# Varying a minibinder against a limonene-1,2-epoxide hydrolase domain-containing protein

The target was a limonene-1,2-epoxide hydrolase domain-containing protein from Gammaproteobacteria.

Target sequence: MTDAEKVVRGFIAHFEKSWPASLPEALELLSDDCYYQMVVPTIAPVKGKAEVLKALEAMMEKVEDQKHDMINVAAAGDVVFTERMDYSLRNGKWVEVPLVAVFKVNKEGKISEWREYLDIFNNLRQHGLSFEEMQNTIKH

Starting binder: MDKSSKLLEKNIQYALKNGLTPEDMIYLKAQVKGENAPKPKTDPKKLKKALKKAKKVSKKTGLDTPTILFHAAKQLKKRLAQ

Structure prediction before any mutation:
């Protein structure tokens, strides 16, 4: 297991603890200028720890619980790919979202890039959004 | 247990000890966000102290106050159901 993979696995593990209790500690594993894109390409990326925190707090505002299954993990030098099934409990229902996330770990051992690839239509539909509501969420 | 988890746990233990409910935390969250929510029966002095404690935890953790109150509501619901 590479050092980059260890950093990424450690980062992801914070999201299974009593959410969001360990999020501030998780953010210490990010570089100050970390690039984060919650859904590639649809949701605009943010940059910097403060903006990442705001994005995560907004996304998880109504999430009652979460967990994930790590399916496959591969590292190519400082780049780490995680294939996961993420589960979130919202409005009493578990929602399942398959995704691949790509991370880059810098020379200081911090995550400098974090991008997620998933089907946003599948995600939004499971949250009970109508087609029109989904279109409005996706607008540029 | 990391520092933020310990601070949030202390906040939950305070709420349990003082008889605060998940509904109290959701009400306080709504108040902070400028939203309407049903007013709980709980003593307003207890609610004011609970909000003050959540704001203190917010400063220490960097998490915003609505996030801390929502976490408290979830944890209280879980523990009171056991």
């Amino acid at each position: 297991m590479t050092d980059a993979e260890k950093v990424v696995r450690g980062f992801i593990a914070h999201f299974e603890k009593s959410w969001p209790a360990s999020l501030p500690e998780a953010l210490e594993l990010l570089s100050d200028d970390c690039y984060y894109q919650m859904v590639v390409p649809t949701i605009a990326p943010v940059k910097g720890k403060a903006e990442v925190l705001k994005a995560l707090e907004a996304m998880m505002e109504k999430v009652e619980d979460q967990k994930h299954d790590m399916i496959n993990v591969a590292a190519a030098g400082d780049v780490v790919f995680t294939e996961r099934m993420d589960y979130s409990l919202r409005n009493g229902k578990w929602v399942e979202v398959p995704l691949v996330a790509v991370f880059k770990v810098n020379k200081e051992g911090k995550i400098s890039e974090w991008r997620e690839y998933l089907d946003i239509f599948n995600n939004l539909r499971q949250h009970g959004l109508s087609f029109e509501e989904m279109q409005n969420t996706i607008k540029h | 247990m990391d520092k933020s988890s310990k601070l949030l746990e202390k906040n939950i233990q305070y709420a349990l000890k003082n008889g605060l409910t998940p509904e109290d935390m959701i009400y306080l969250k709504a108040q902070v966000k400028g939203e309407n929510a049903p007013k709980p029966k709980t003593d307003p002095k207890k609610l004011k102290k609970a909000l003050k404690k959540a704001k203190k935890v917010s400063k220490k953790t960097g998490l915003d106050t609505p996030t801390i109150l929502f976490h408290a509501a979830k944890q209280l619901k879980k523990r009171l159901a056991q």

All the structures and binding effects here were computed, and none was measured.

## The loop at Leu63 and the helices around it

We began with phenylalanine in place of the binder's Leu63, and predicted affinity was lower than for the start. This loop leucine had rested against target Leu23 and Pro24. The variant could not be placed reliably, so we could only suspect that the ring fitted poorly.

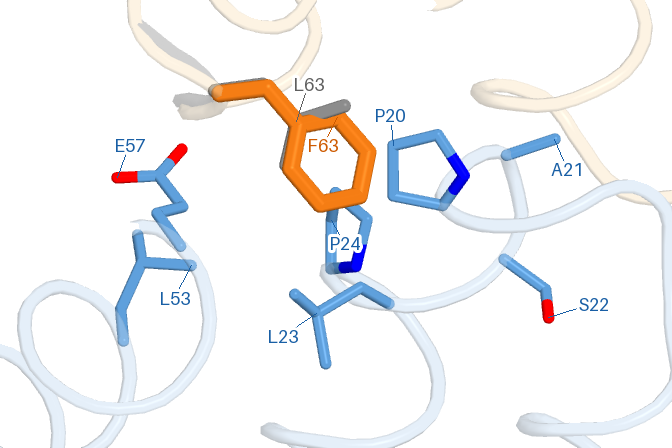
Phenylalanine (orange) in place of Leu63 (gray), overlaid on the earlier pose near target Leu23 and Pro24 (blue). The close-ups each come from a single predicted structure, whose polar contacts are dashed; the text goes by what most predictions agree on, which may be fewer bonds.

Next came glutamate in place of Leu63 and alanine in place of Lys74, a predicted loss. Lys74, in helix 4, had hydrogen-bonded to the backbone of target Val63, which alanine's side chain cannot do, while glutamate put charge at a nonpolar contact. Either could have mattered, but the binding geometry was uncertain.

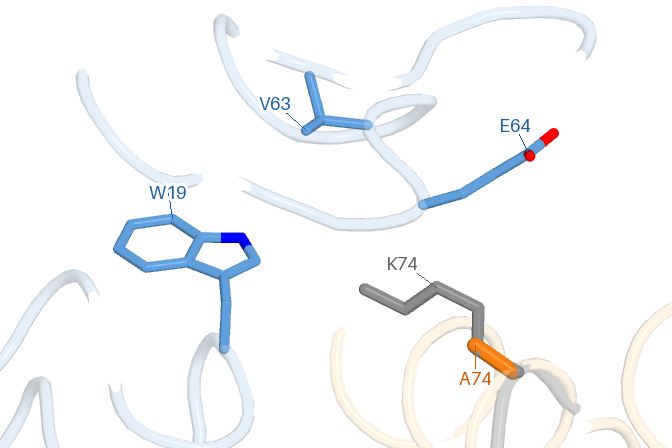
Alanine in place of Lys74, overlaid on the earlier pose near target Trp19, Val63 and Glu64.

In helix 1, asparagine in place of Lys3 with tryptophan in place of Ser5 was predicted to be deleterious. Lys3 had only grazed target Glu25, and Ser5 target Ala21 and Ser22. With no dependable model of the new complex, those faint contacts left the result unexplained.

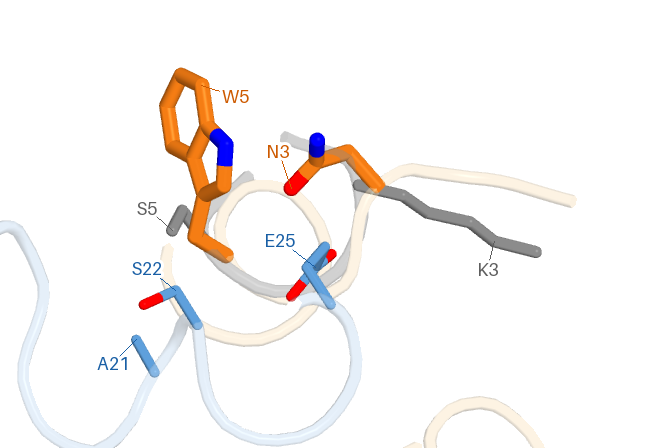
Tryptophan in place of Ser5 and asparagine in place of Lys3, with target Ala21, Ser22 and Glu25.

With tyrosine in place of Leu63, predicted affinity was lower. As with phenylalanine, no convincing placement emerged, another hint that the surface at target Leu23 and Pro24 suited leucine better than an aromatic ring.

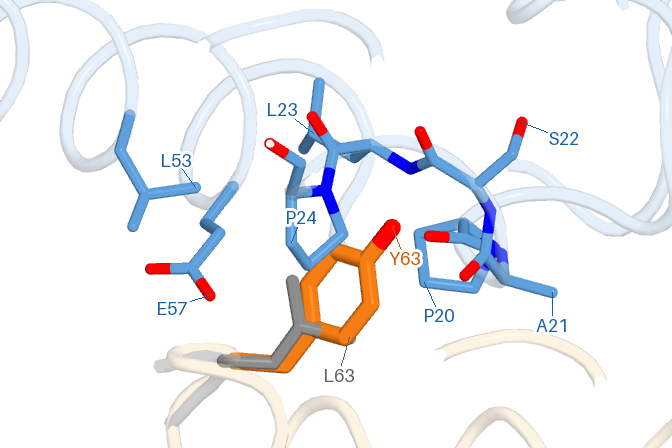
Tyrosine in place of Leu63, overlaid on the earlier pose near target Leu23, Pro24 and Leu53.

Leucine in place of Ser5, histidine in place of Lys33 and glutamine in place of Lys74 together gave a predicted loss, so the start remained the running best. Lys33, in helix 2, had formed a salt bridge with target Glu61, and Lys74 had lain against target Glu64. Removing positive charge beside these acids may have hurt, though the new arrangement was unresolved.

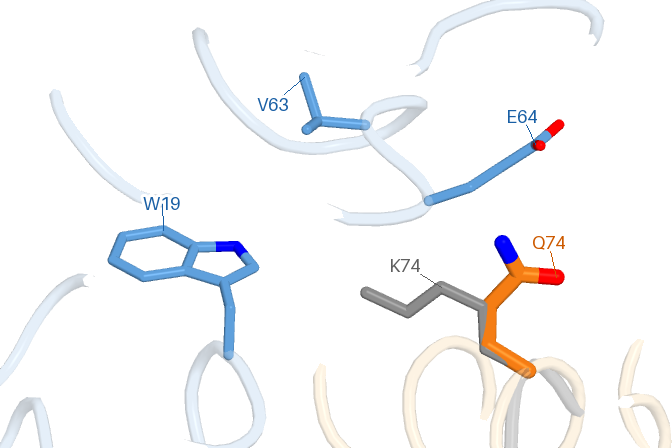
Glutamine in place of Lys74, overlaid on the earlier pose near target Trp19, Val63 and Glu64.

## Around target Glu57 and Glu25

Serine in place of the binder's Asp64 produced a large predicted gain and became the running best. The loop aspartate had made a backbone hydrogen bond to target Glu57 while holding its own negative charge close by. Serine kept that bond and added another, so it probably helped by exchanging repulsion for a hydroxyl partner. Elsewhere, binder Asp2 gained a salt bridge to target Lys17, Ser5 bonded to the backbone of target Ala21, and Leu8 reached target Pro20.

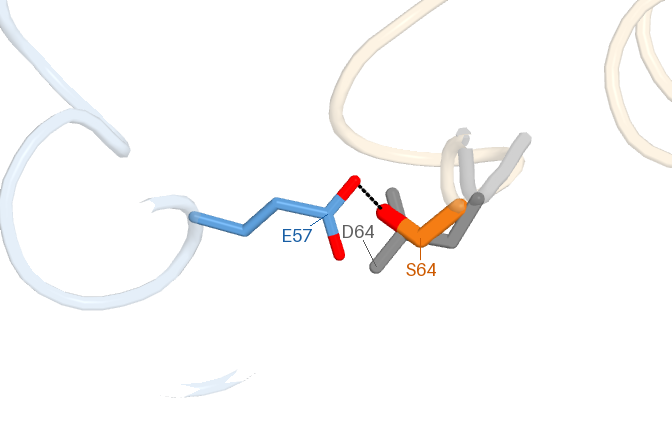
Serine in place of Asp64, beside target Glu57.

On that background, serine in place of Asp2 with valine in place of Leu8 was predicted to be deleterious. Near the binder's N-terminus, Ser2 hydrogen-bonded to target Glu25 but gave up the bridge to target Lys17. The shorter Val8 touched target Ala21 without reaching Pro20, and binder Ser5 lost its bonds to that alanine. These losses may have outweighed the new bond.

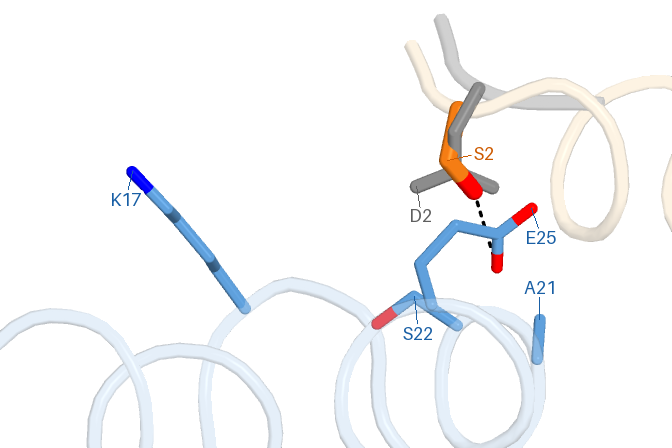
Serine in place of Asp2, with target Lys17, Ser22 and Glu25.

A design with leucine in place of Asp2, isoleucine in place of Leu63 and lysine in place of Ser64 had far lower predicted affinity. Ile63 retained leucine's partners, but Lys64 kept only the backbone hydrogen bond to target Glu57 and formed no salt bridge. The bridge to target Lys17 went too, as did binder Ser4's bonds to target Glu25. No single change could be blamed.

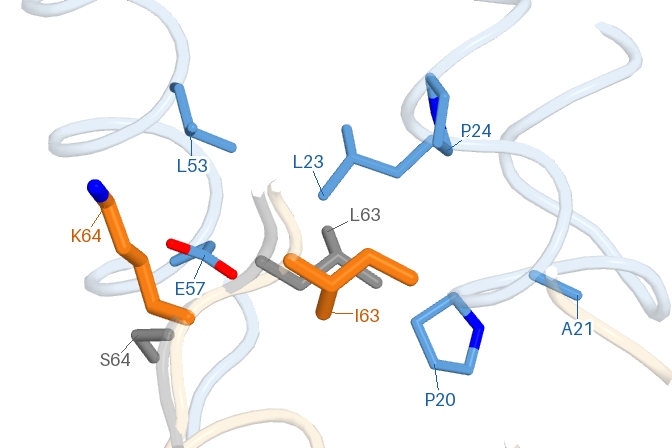
Isoleucine in place of Leu63 and lysine in place of Ser64, with target Leu23, Pro24 and Glu57.

## The binder's helices along the target's loops

Glutamate in place of Ser5 with threonine in place of Lys74 was predicted to be beneficial, and both joined Ser64 in the running best. Each position gave up hydrogen bonds to the target backbone, though Glu5 still touched target Ala21 and Thr74 still touched target Glu64. Meanwhile, binder Lys78 gained a salt bridge to target Asp65, and Asp2 a hydrogen bond to target Ser22. The benefit may therefore have come through neighbouring residues.

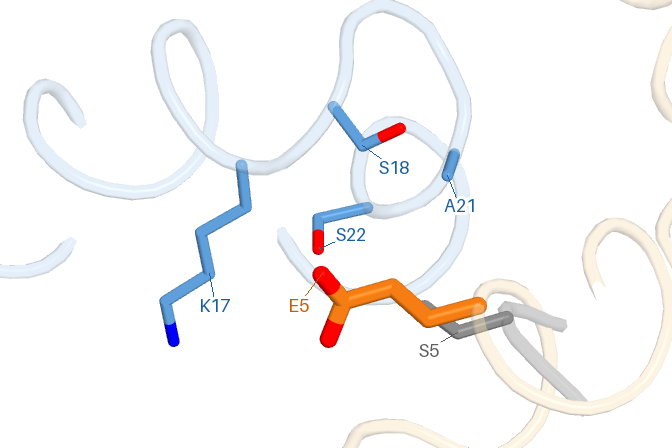
Glutamate in place of Ser5, with target Lys17, Ala21 and Ser22.

Then came phenylalanine in place of Glu5 and lysine in place of Ser64, a large predicted loss. The ring lay against target Ser18 and Ala21, but lysine again sacrificed serine's extra bond to target Glu57. Both designs containing Lys64 fared badly, suggesting that opposite charge could not replace a well-placed hydroxyl, although neither tested lysine alone.

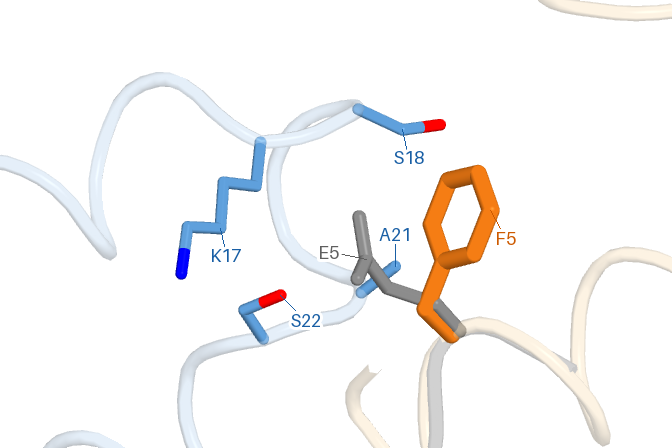
Phenylalanine in place of Glu5, with target Ser18 and Ala21.

With isoleucine in place of Lys29, asparagine in place of Lys33 and alanine in place of Leu63, predicted affinity was much lower. Both helix 2 lysines had paired with target Glu61, and leucine had covered target Leu23 and Pro24. No trustworthy complex emerged, plausibly because charge pairing and nonpolar contact were stripped away together.

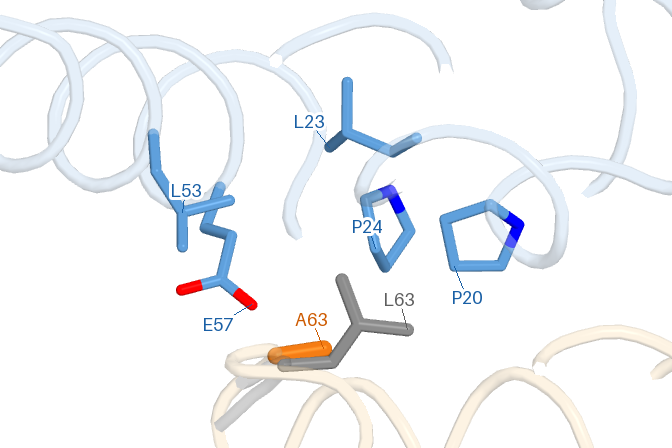
Alanine in place of Leu63, overlaid on the earlier pose near target Leu23 and Pro24.

Arginine in place of Thr74 gave a predicted loss. Where threonine had simply leaned on target Glu64, arginine hydrogen-bonded to the backbones of target Trp19, Val63 and Glu64. However, binder Thr67 came away from target Pro20. Perhaps the added bonds did not repay that loss and the cost of immobilizing a long side chain.

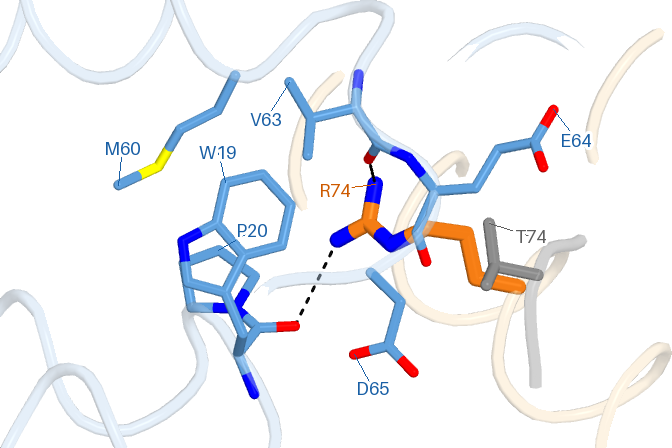
Arginine in place of Thr74, with target Trp19, Pro20, Val63 and Glu64.

Histidine in place of Leu8, paired with serine in place of Gly62, was predicted to be deleterious. Position 8 still met target Ala21, and loop position 62 still only brushed target Leu53. The contacts offered no explanation, though a polar ring may be a poorer partner for alanine's methyl group.

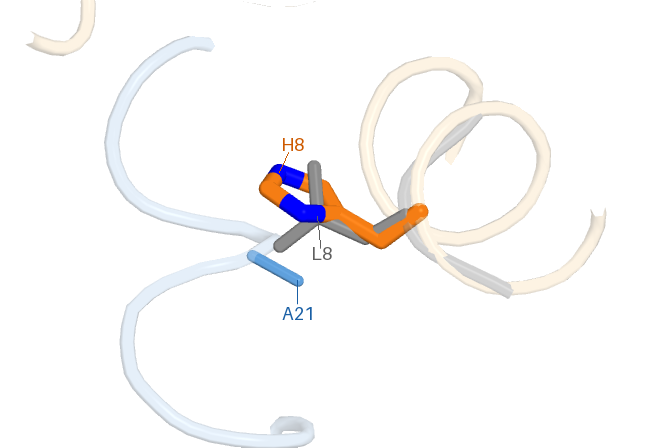
Histidine in place of Leu8, beside target Ala21.

## Nonpolar contacts at binder positions 8, 63 and 70

Methionine in place of Leu63 and aspartate in place of Phe70 brought a large predicted loss. Methionine held on to target Pro24 but not Leu23. In helix 4, Phe70 had spread across target Lys62, Val63 and Glu64, whereas aspartate lost that coverage and set a negative charge near target Glu61. Poorer packing and repulsion probably both contributed.

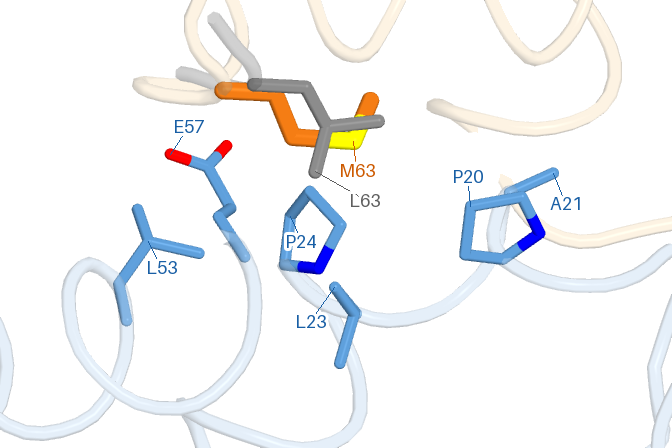
Methionine in place of Leu63, with target Leu23 and Pro24.

With lysine in place of Leu8, predicted affinity was far lower. Lysine stayed against target Ala21 and even bonded to its backbone, but binder Lys29 lost its salt bridge to target Glu61. Drawing a charged group out of water at a nonpolar contact may also have been costly.

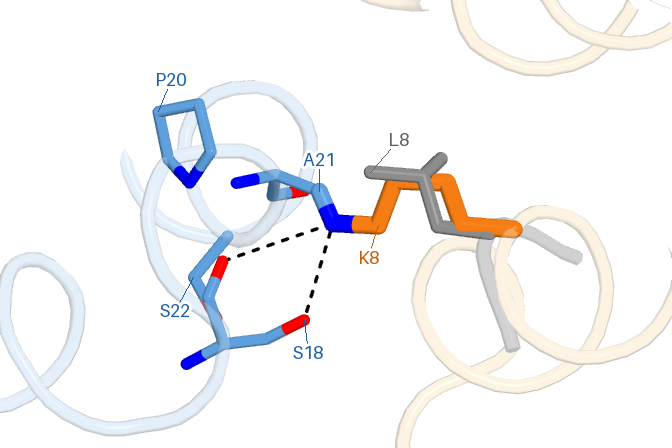
Lysine in place of Leu8, with target Pro20 and Ala21.

Tyrosine in place of Leu63, now made on the current running best, gave a large predicted loss. The ring kept leucine's partners, reached target Pro20, Leu53 and Glu57, and hydrogen-bonded to the target backbone at Pro20 and Leu23. These richer contacts did not account for the outcome; crowding or burial of the hydroxyl might have.

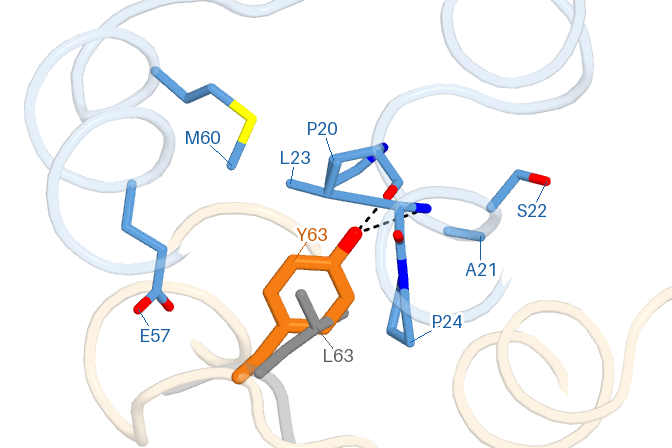
Tyrosine in place of Leu63, with target Pro20, Leu23, Pro24 and Glu57.

## The binder's N-terminal end and helices 3 and 4

Alanine in place of Ser4 with tyrosine in place of His71 was predicted to be strongly deleterious. Tyrosine preserved histidine's contact with target Pro20. Ser4, however, had touched target Pro24 and hydrogen-bonded to target Glu25, while alanine met only target Ala21. Binder Asp2 also lost its bonds to target Lys17 and Ser22, making a loosened N-terminus a plausible cause.

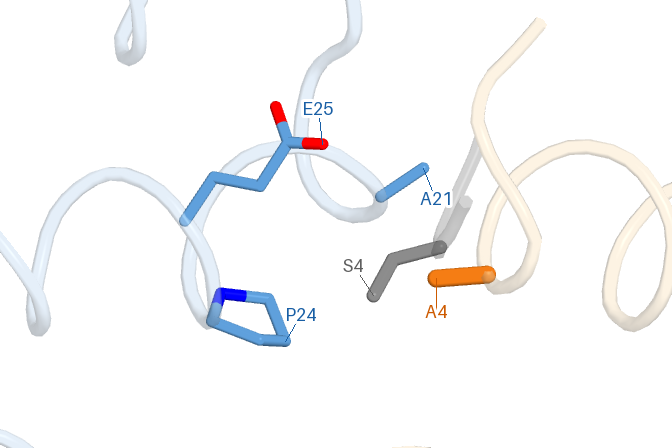
Alanine in place of Ser4, with target Ala21, Pro24 and Glu25.

For isoleucine in place of Val57, alanine in place of Phe70 and tyrosine in place of His71, predicted affinity was lower. Position 57, in helix 3, made no lasting target contact with either side chain. Tyr71 extended over target Trp19, Pro20 and Ala21, but that may not have compensated for Ala70 losing hold of target Lys62 through Glu64.

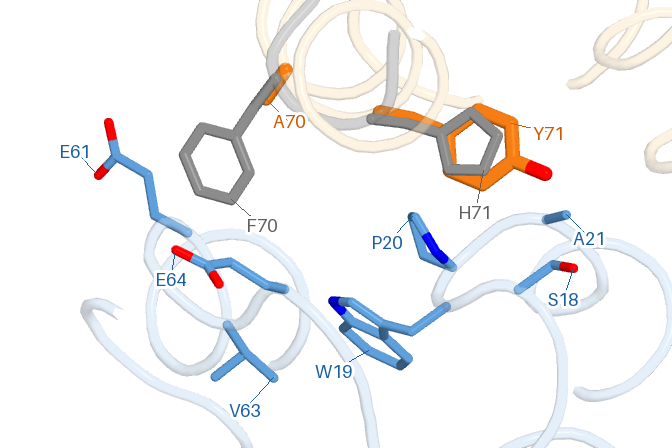
Tyrosine in place of His71 and alanine in place of Phe70, with target Trp19, Pro20, Val63 and Glu64.

Serine in place of Asp2, valine in place of Leu8 and isoleucine in place of Val57 gave a predicted gain and a new running best. Ser2 surrendered the bonds to target Lys17 and Ser22 but replaced repulsion from target Glu25 with a hydrogen bond. Val8 stayed on target Ala21, and binder Glu5 reached target Ser22. Recall that Ser2 and Val8 had earlier brought a predicted loss. The difference could have come from Ile57, acting within the binder, or from the background now containing Glu5 and Thr74.

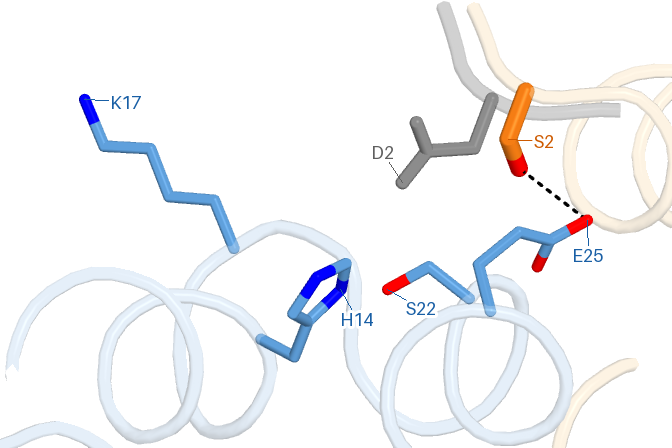
Serine in place of Asp2, with target His14, Lys17, Ser22 and Glu25.

## The whole interface

That design was the overall best, carrying Ser2, Glu5, Val8, Ile57, Ser64 and Thr74. Its interface was modelled with confidence, and its predicted affinity was far higher than that of the start.

Final binder: MSKSEKLVEKNIQYALKNGLTPEDMIYLKAQVKGENAPKPKTDPKKLKKALKKAKKISKKTGLSTPTILFHAATQLKKRLAQ

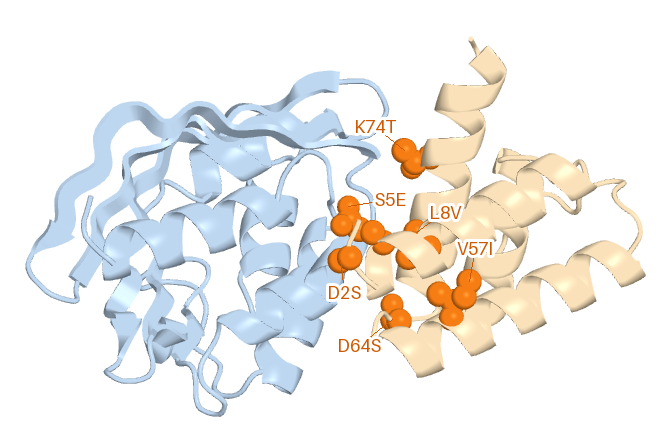
The final complex, with the target pale blue, the binder pale orange and side chains that differ from the start as orange spheres.

So what did this target want? Most clearly, the predictions favored a small, neutral hydrogen-bond donor at binder position 64, facing target Glu57. They also favored leucine at 63 against target Leu23 and Pro24, and an aliphatic residue at 8 against target Ala21.

On the less direct evidence of combined changes, they favored serine at 4 for target Glu25, phenylalanine at 70 over the target loop around Val63, and lysines at 29 and 33 for target Glu61. Threonine sufficed at 74, with binder Lys78 pairing with target Asp65, while the value of Ser2 and Val8 depended on context.

The predictions argued against aspartate and probably lysine at 64, aromatic rings at 63, lysine at 8, arginine at 74, and a small or acidic residue at 70. Extra hydrogen bonds from a longer side chain were no guarantee of higher predicted affinity.